Nanobody edits at a helical site on a DUF3263 protein

An aspartate on a helix, met by both charged and nonpolar binder side chains, was the most distinctive residue of this site. It belonged to the target, a DUF3263 domain-containing protein from Actinomycetes. The structures here were modelled, so every effect on binding should be read as a prediction rather than a measurement.

Target sequence: MAELTDRDRAVLELESRGWRTAGAKEQAIRQELGISATRYYQLLGALLDRPEALAHAPVLVNRLRRVRQSRRDARQ

Starting nanobody: QLQLVESGGGLVQAGGSMRLSCAASGTIFGTWMGWHRQAPGKQRELVAKIILGITDYDDSVKGRFTISRDNTKNTVYLQMNSLKVEDTAVYYCAAKDLFFGDEKYWGQGTQVTVSS

The two are predicted to dock like this:
Amino acid sequence: MAELTDRDRAVLELESRGWRTAGAKEQAIRQELGISATRYYQLLGALLDRPEALAHAPVLVNRLRRVRQSRRDARQ
Amino acid sequence: QLQLVESGGGLVQAGGSMRLSCAASGTIFGTWMGWHRQAPGKQRELVAKIILGITDYDDSVKGRFTISRDNTKNTVYLQMNSLKVEDTAVYYCAAKDLFFGDEKYWGQGTQVTVSS
């Protein structure tokens, strides 16, 4: 089983913070990680399917998986 | 361009404490910061790292060393307690951008000598 990289851990750490607005989060993504919001959400999406991400941050990952599933169900 | 300057090293008796500082200057204080050490004739080894406040330590220093960062001063610290003779080494500050390039930036090193 592959361990989470330092990049993976940085993405999960930033996602775990309480963000008041999407704008504030995207500003922090650029300022603290140096990447675009698009790249960030691509990395986050890939992480949600990995068992090591669930093991690392179970509450966060389970919540994000439920939000993703809810959005998929609503598109029917 | 990022530049890293270590300070705070020197001679200390076993059981003592010492705090190293690493001041960053330049365009980016990297999202990954770490301290490495290199004893004579040995390879440079990671001692501690900090990533957005997440800290990791080599097993040989857990409970004795603490890494911390003050972003307002662009400075990372290594607090070293309960020092042992085997902690004697040149300590190097390192930084890298996790998402942009593979290059680590290194300071010049500061000597830490622990005497019995």

With each chain numbered sequentially, that aspartate was target D6. The binder's W32 in CDR1 hydrogen-bonded to it, K49 in CDR2 formed a salt bridge with it, and I51 and L98 lay against it. Elsewhere in CDR2, L52 covered target A10, E13 and L33, I54 rested on target R9 and E13, and D56 paired with target R9. From CDR3, F99 sat among target R7, L33, I35 and L43. Every edit was to the binder, and each mutant was compared with the baseline, the best design up to that point.

1. T31->A + K96->R came out ahead in the prediction and became the baseline. K96 in CDR3 had no lasting partner, whereas R96 formed a salt bridge with target D6. Binder position 31 only grazed target E32 and L33 either way, and binder L52 gained contact with target L14. Arginine's longer reach seemed the likeliest explanation, although the edits were not separated.

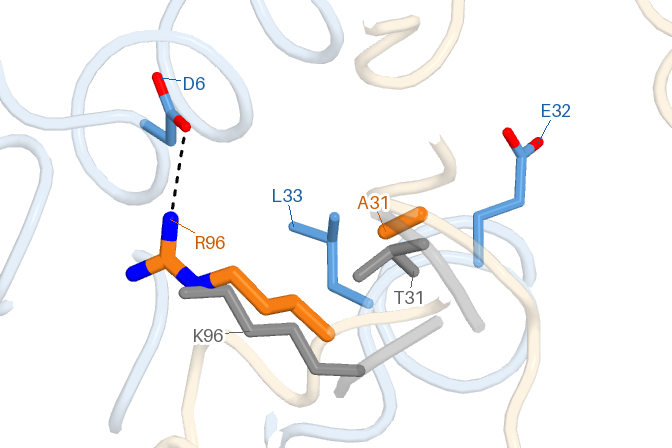
T31->A + K96->R beside target D6, E32 and L33, with old side chains gray, new ones orange and target residues blue. Each close-up shows one of several predicted models, with close polar atoms joined by dashes; the text goes by what most predictions agree on, which may be fewer bonds.

2. F29->K + L98->V was predicted to be harmful. Lysine lay against target G34 as the phenylalanine had. Valine stayed on target R7 but gave up leucine's backbone hydrogen bond to it and its packing against target D6. That pointed toward the shorter side chain at 98, without clearing the other edit.

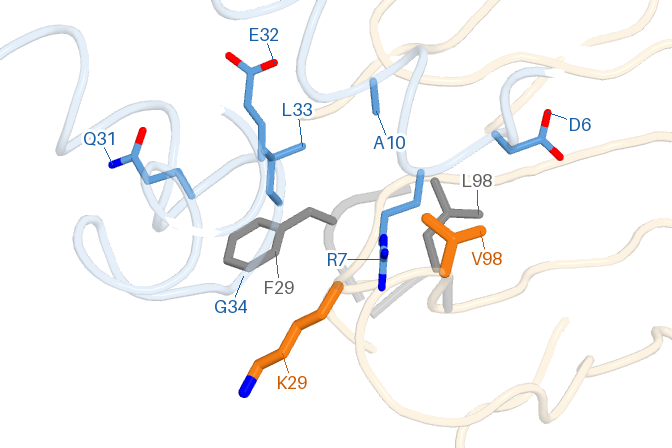
F29->K + L98->V with target D6, R7, G34 and their neighbours.

3. L52->D + F100->V came out far behind in the prediction. L52 had covered target A10, E13, L14 and L33, and F100 had leaned on target I35. The mutant could not be placed reliably, so its contacts were unknown. A carboxylate would plausibly be unwelcome on a mostly nonpolar patch beside a glutamate, though losing the ring at 100 may also have mattered.

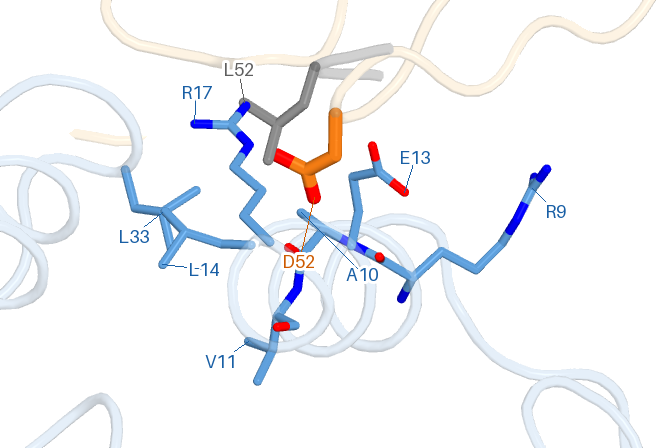
L52->D laid onto the earlier design's pose, near target A10, E13, L14 and L33.

4. With K49->N, the design fell behind in the prediction. Lysine had bridged to target D6 while sitting near the like charge of target R9, and the shorter, neutral asparagine engaged neither. The salt bridge was apparently worth more than any relief from that repulsion.

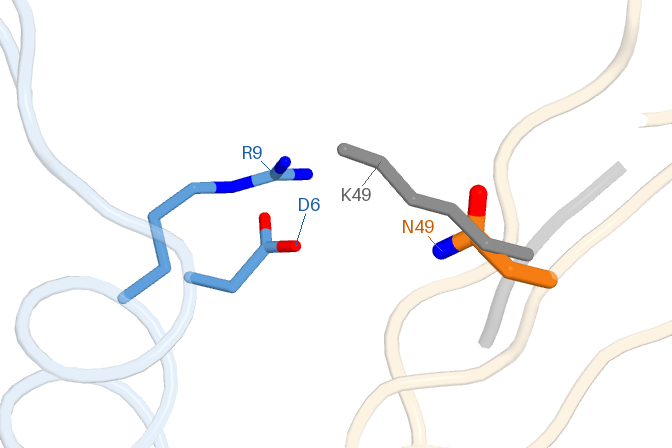
K49->N beside target D6 and R9.

5. G53->R came out far ahead in the prediction and was carried forward with A31 and R96. Glycine had only brushed target E13, while arginine lay along both E13 and target R17. This single edit probably helped by extending CDR2 over surface that had been left uncovered. It also brought a positive charge close to target R17, a cost that the nearby glutamate may have softened.

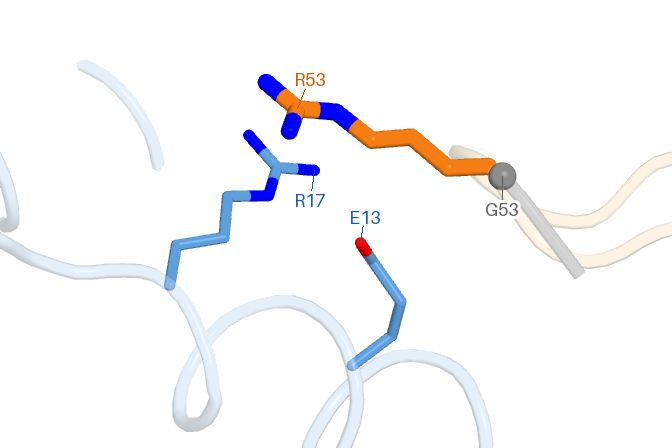
G53->R with target E13 and R17.

6. F29->A + I51->L was predicted to be very harmful against the new baseline. A29 settled on target E32, which F29 had only skimmed, and L51 kept isoleucine's contacts with target D6 and A10. Binder G30 gained a main-chain hydrogen bond to target E32, while binder F99 lost target V11. These modest shifts did not explain so large a drop or show which edit caused it.

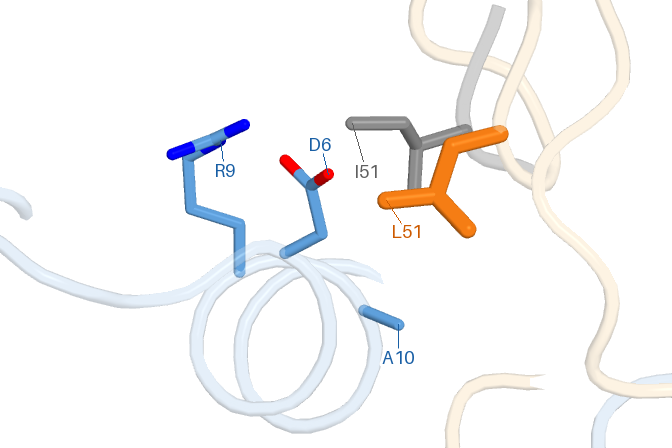
The I51->L edit near target D6, R9 and A10.

7. I51->L alone came out far behind in the prediction, so it needed no second edit to do damage. Leucine again met target D6 and A10, but binder L52 lost target E13 and L14, and binder F99 lost target V11. Meanwhile CDR1 gained contacts with target Q31, E32 and G34. Moving the side chain's branch point may have tilted the binder toward CDR1 at the expense of more useful packing.

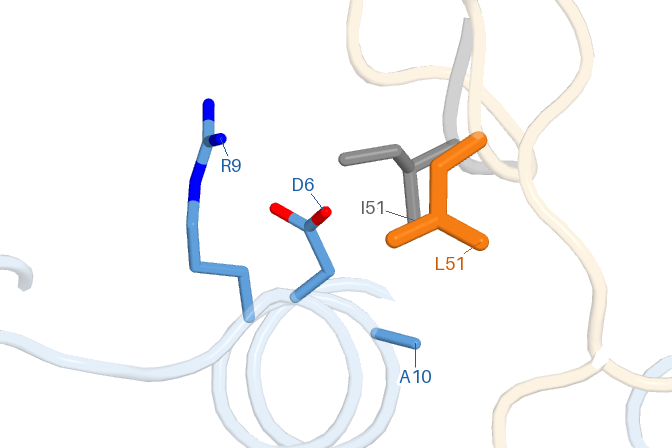
I51->L with target D6, R9 and A10.

8. R53->Y was predicted to be harmful. Where arginine had lain firmly against target E13 and R17, tyrosine made only glancing contact with them and with target E32. Bulk alone seemed insufficient here, perhaps because a rigid, neutral ring could not follow this charged surface as a flexible cation could.

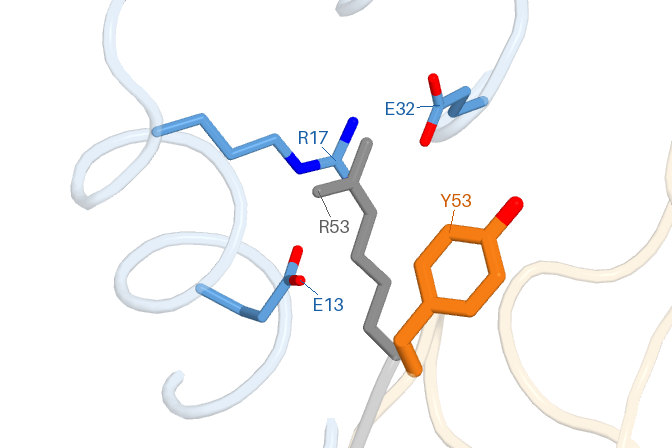
R53->Y near target E13, R17 and E32.

9. The prediction put F29->A + L98->V far behind. Binder position 29 remained marginal, trading light contact with target Q31 and E32 for light contact with target L33 and G34. V98 again held target R7 and let go of D6, a likely source of trouble. A new salt bridge from binder R53 to target E13 did not rescue the mutant.

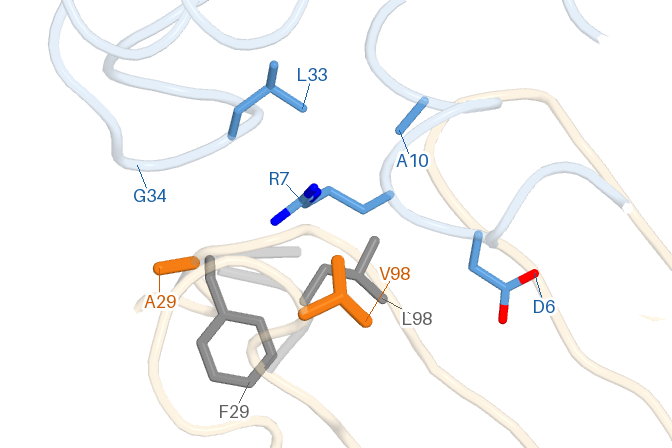
F29->A + L98->V among target D6, R7, L33 and G34.

10. R96->K + F99->M came out behind in the prediction. Returning to lysine removed the salt bridge with target D6. Methionine kept target R7, L33 and I35 but missed V11 and L43, which the phenyl ring had reached, and binder L52 slipped off target E13. Each edit removed something plausibly useful, so neither could take the whole blame.

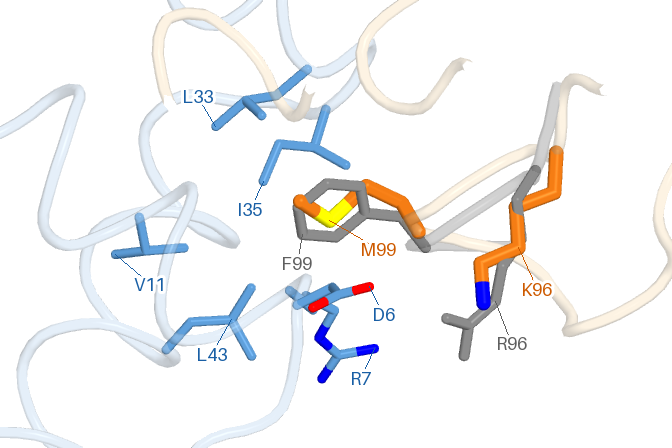
R96->K + F99->M with target D6, R7, V11, L33, I35 and L43.

11. F29->V + L52->H was predicted to be severely harmful. F29 had been peripheral, but L52 had nestled among target A10, E13, L14, E32 and L33. No trustworthy arrangement of the complex emerged for the mutant. Together with the earlier aspartate, this suggested that position 52 tolerated polar groups poorly, though both mutants carried a second edit.

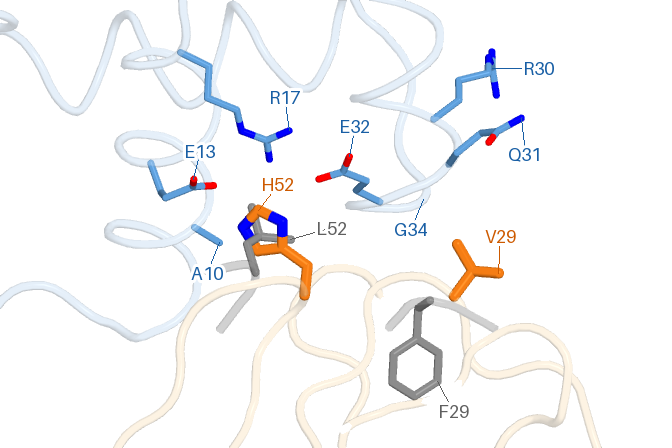
F29->V + L52->H near target A10, E13, Q31 and E32.

12. G30->N + R53->Y finished far behind in the prediction. Binder position 30 had no stable contact before or after. Tyrosine again only skimmed target E13 and R17, and binder L52 lost target L14. The drop exceeded that for tyrosine alone, hinting at an indirect cost from the asparagine.

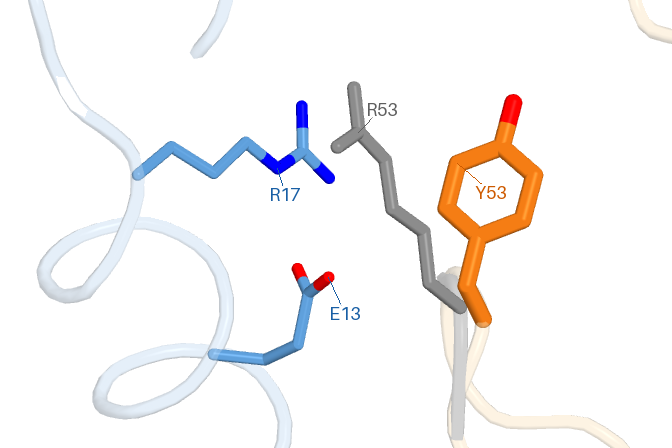
The R53->Y edit beside target E13 and R17.

13. On its own, L98->V was predicted to be very harmful. Leucine had spanned target D6 and R7, whereas valine reached only R7. This isolated an edit previously seen only in pairs. Valine is one carbon shorter and branches closer to the backbone, so it probably lacked the reach to cover this part of the helix.

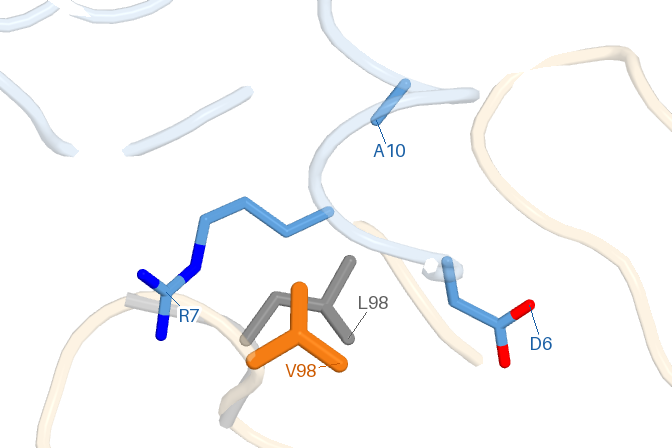
L98->V with target D6, R7 and A10.

14. F99->K + F100->M came out far behind in the prediction. F99 had occupied the patch formed by target R7, V11, L33, I35 and L43, with F100 alongside on target I35, and neither replacement held a contact. Binder L98 also came away from target D6 and R7, and binder I51 from target A10. A lysine facing nonpolar residues and an arginine could well have dislodged this stretch of CDR3, though the methionine's share was unknown.

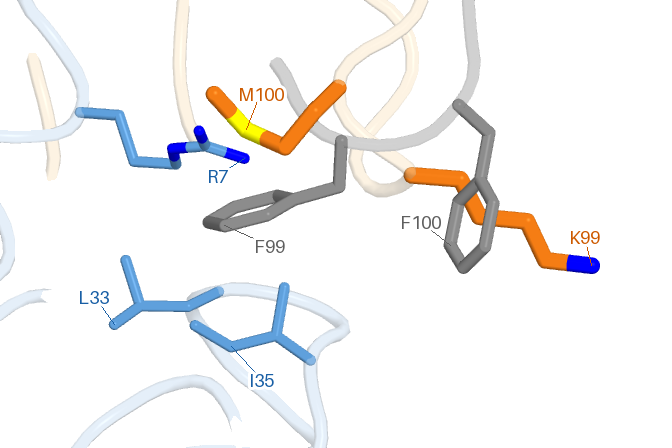
F99->K + F100->M near target R7, L33 and I35, with the old binder laid onto the new pose.

15. G30->L was predicted to be harmless but brought no clear gain, so the baseline kept its glycine. Neither residue engaged the target in a sustained way. The loop apparently had room for leucine but offered it nothing to rest on.

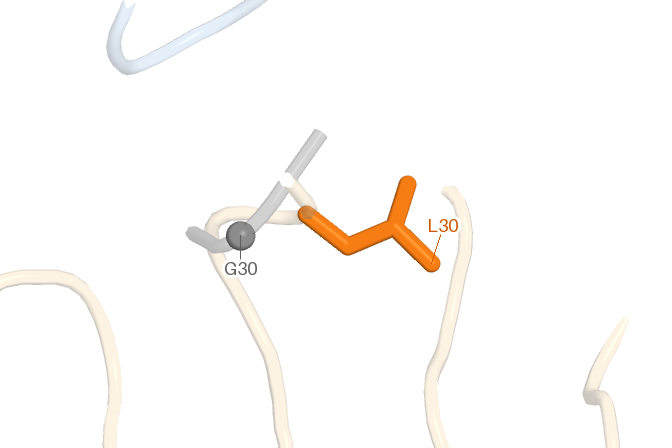
G30->L, with no target residue close enough to be drawn.

16. R96->S + F100->I fell behind in the prediction. Serine could not replace arginine's salt bridge to target D6, and isoleucine left target I35 for a faint contact with target G34. Binder F99 gained a backbone hydrogen bond to target R39, which seemingly did not make up the difference. Either edit could have been responsible.

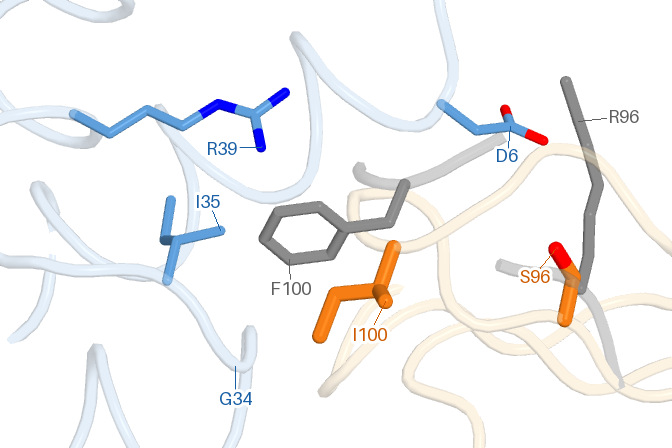
R96->S + F100->I with target D6, G34, I35 and R39.

17. W32->K was predicted to be harmful. Tryptophan had both packed against target D6 and hydrogen-bonded to it. Lysine formed a salt bridge instead, but binder R96 lost its own bridge to that aspartate. Binder I51 and F99 lost target A10 and V11 respectively, while binder F100 gained target G34. With K49 and R96 already present, another cation probably just competed for the carboxylate while sacrificing the ring's packing.

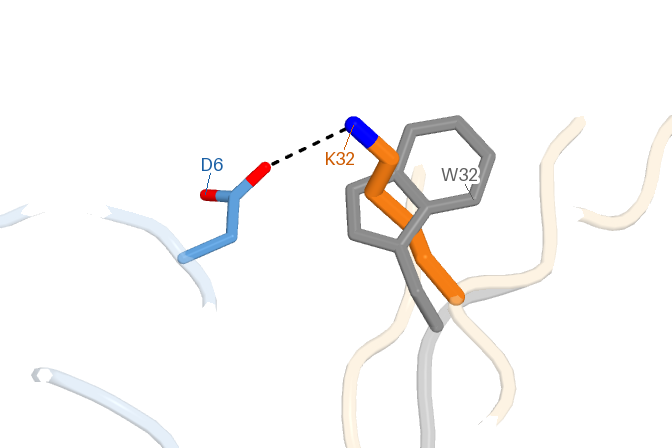
W32->K beside target D6.

18. I54->E came out far behind in the prediction. Isoleucine had lain across target R9 and E13, whereas glutamate made a salt bridge with R9 and a hydrogen bond to target H56. Binder I51 gained target R9, and binder L52 lost target E32. The new polar bonds looked attractive, but they may not have repaid the lost packing and the cost of bringing an acid near target E13.

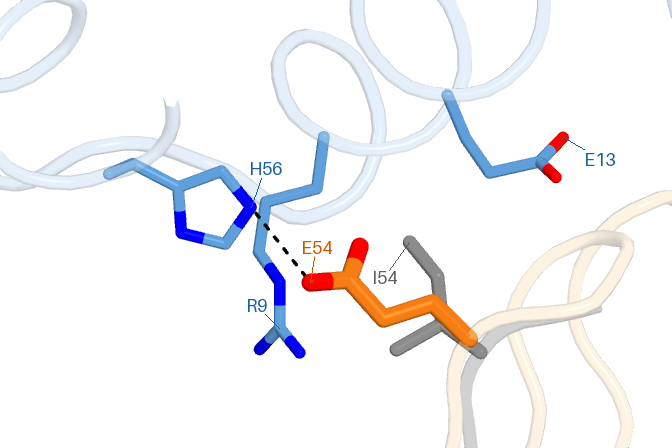
I54->E with target R9, E13 and H56.

19. L98->V + F100->E was predicted to be harmful. Valine once more lost target D6, and glutamate abandoned the ring's contact with target I35, as might be expected of a charge facing a nonpolar side chain. The setback was smaller than for L98->V alone, a difference the contacts did not explain.

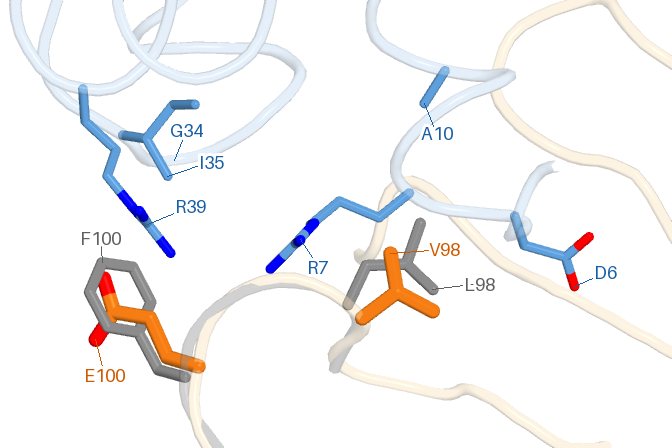
L98->V + F100->E near target D6, R7, I35 and R39.

The best design overall was mutant 5, which carried T31->A + G53->R + K96->R and came out far ahead of the starting nanobody in the prediction. Its interface was modelled with confidence.

Final sequence: QLQLVESGGGLVQAGGSMRLSCAASGTIFGAWMGWHRQAPGKQRELVAKIILRITDYDDSVKGRFTISRDNTKNTVYLQMNSLKVEDTAVYYCAARDLFFGDEKYWGQGTQVTVSS

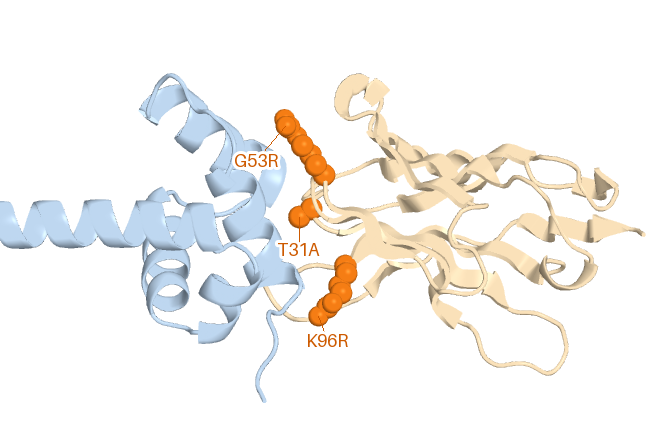
The whole final complex, with the target pale blue, the binder pale orange and the side chains that differ from the start as orange spheres.

Taken together, the predictions favored a binder that surrounded target D6 with mixed chemistry: tryptophan at 32 for packing and a hydrogen bond, lysine at 49 and arginine at 96 for salt bridges, and isoleucine at 51 and leucine at 98 for fit. Further along the helix, they favored isoleucine at 54 across target R9 and E13, and arginine at 53 over target E13 and R17, the only gain traced to a single edit. The target's nonpolar surface appeared to want leucine at binder position 52 and phenylalanines at 99 and 100, although that evidence came from paired edits. Binder positions 29 to 31 contributed little direct contact.

The predictions argued against polar or charged groups at those nonpolar positions, against tyrosine at 53, and against trading the packing at 32 or 54 for a salt bridge. They also disfavored the seemingly conservative swaps I51->L and L98->V, where the length and branching of the side chain appeared to matter even though it stayed hydrophobic.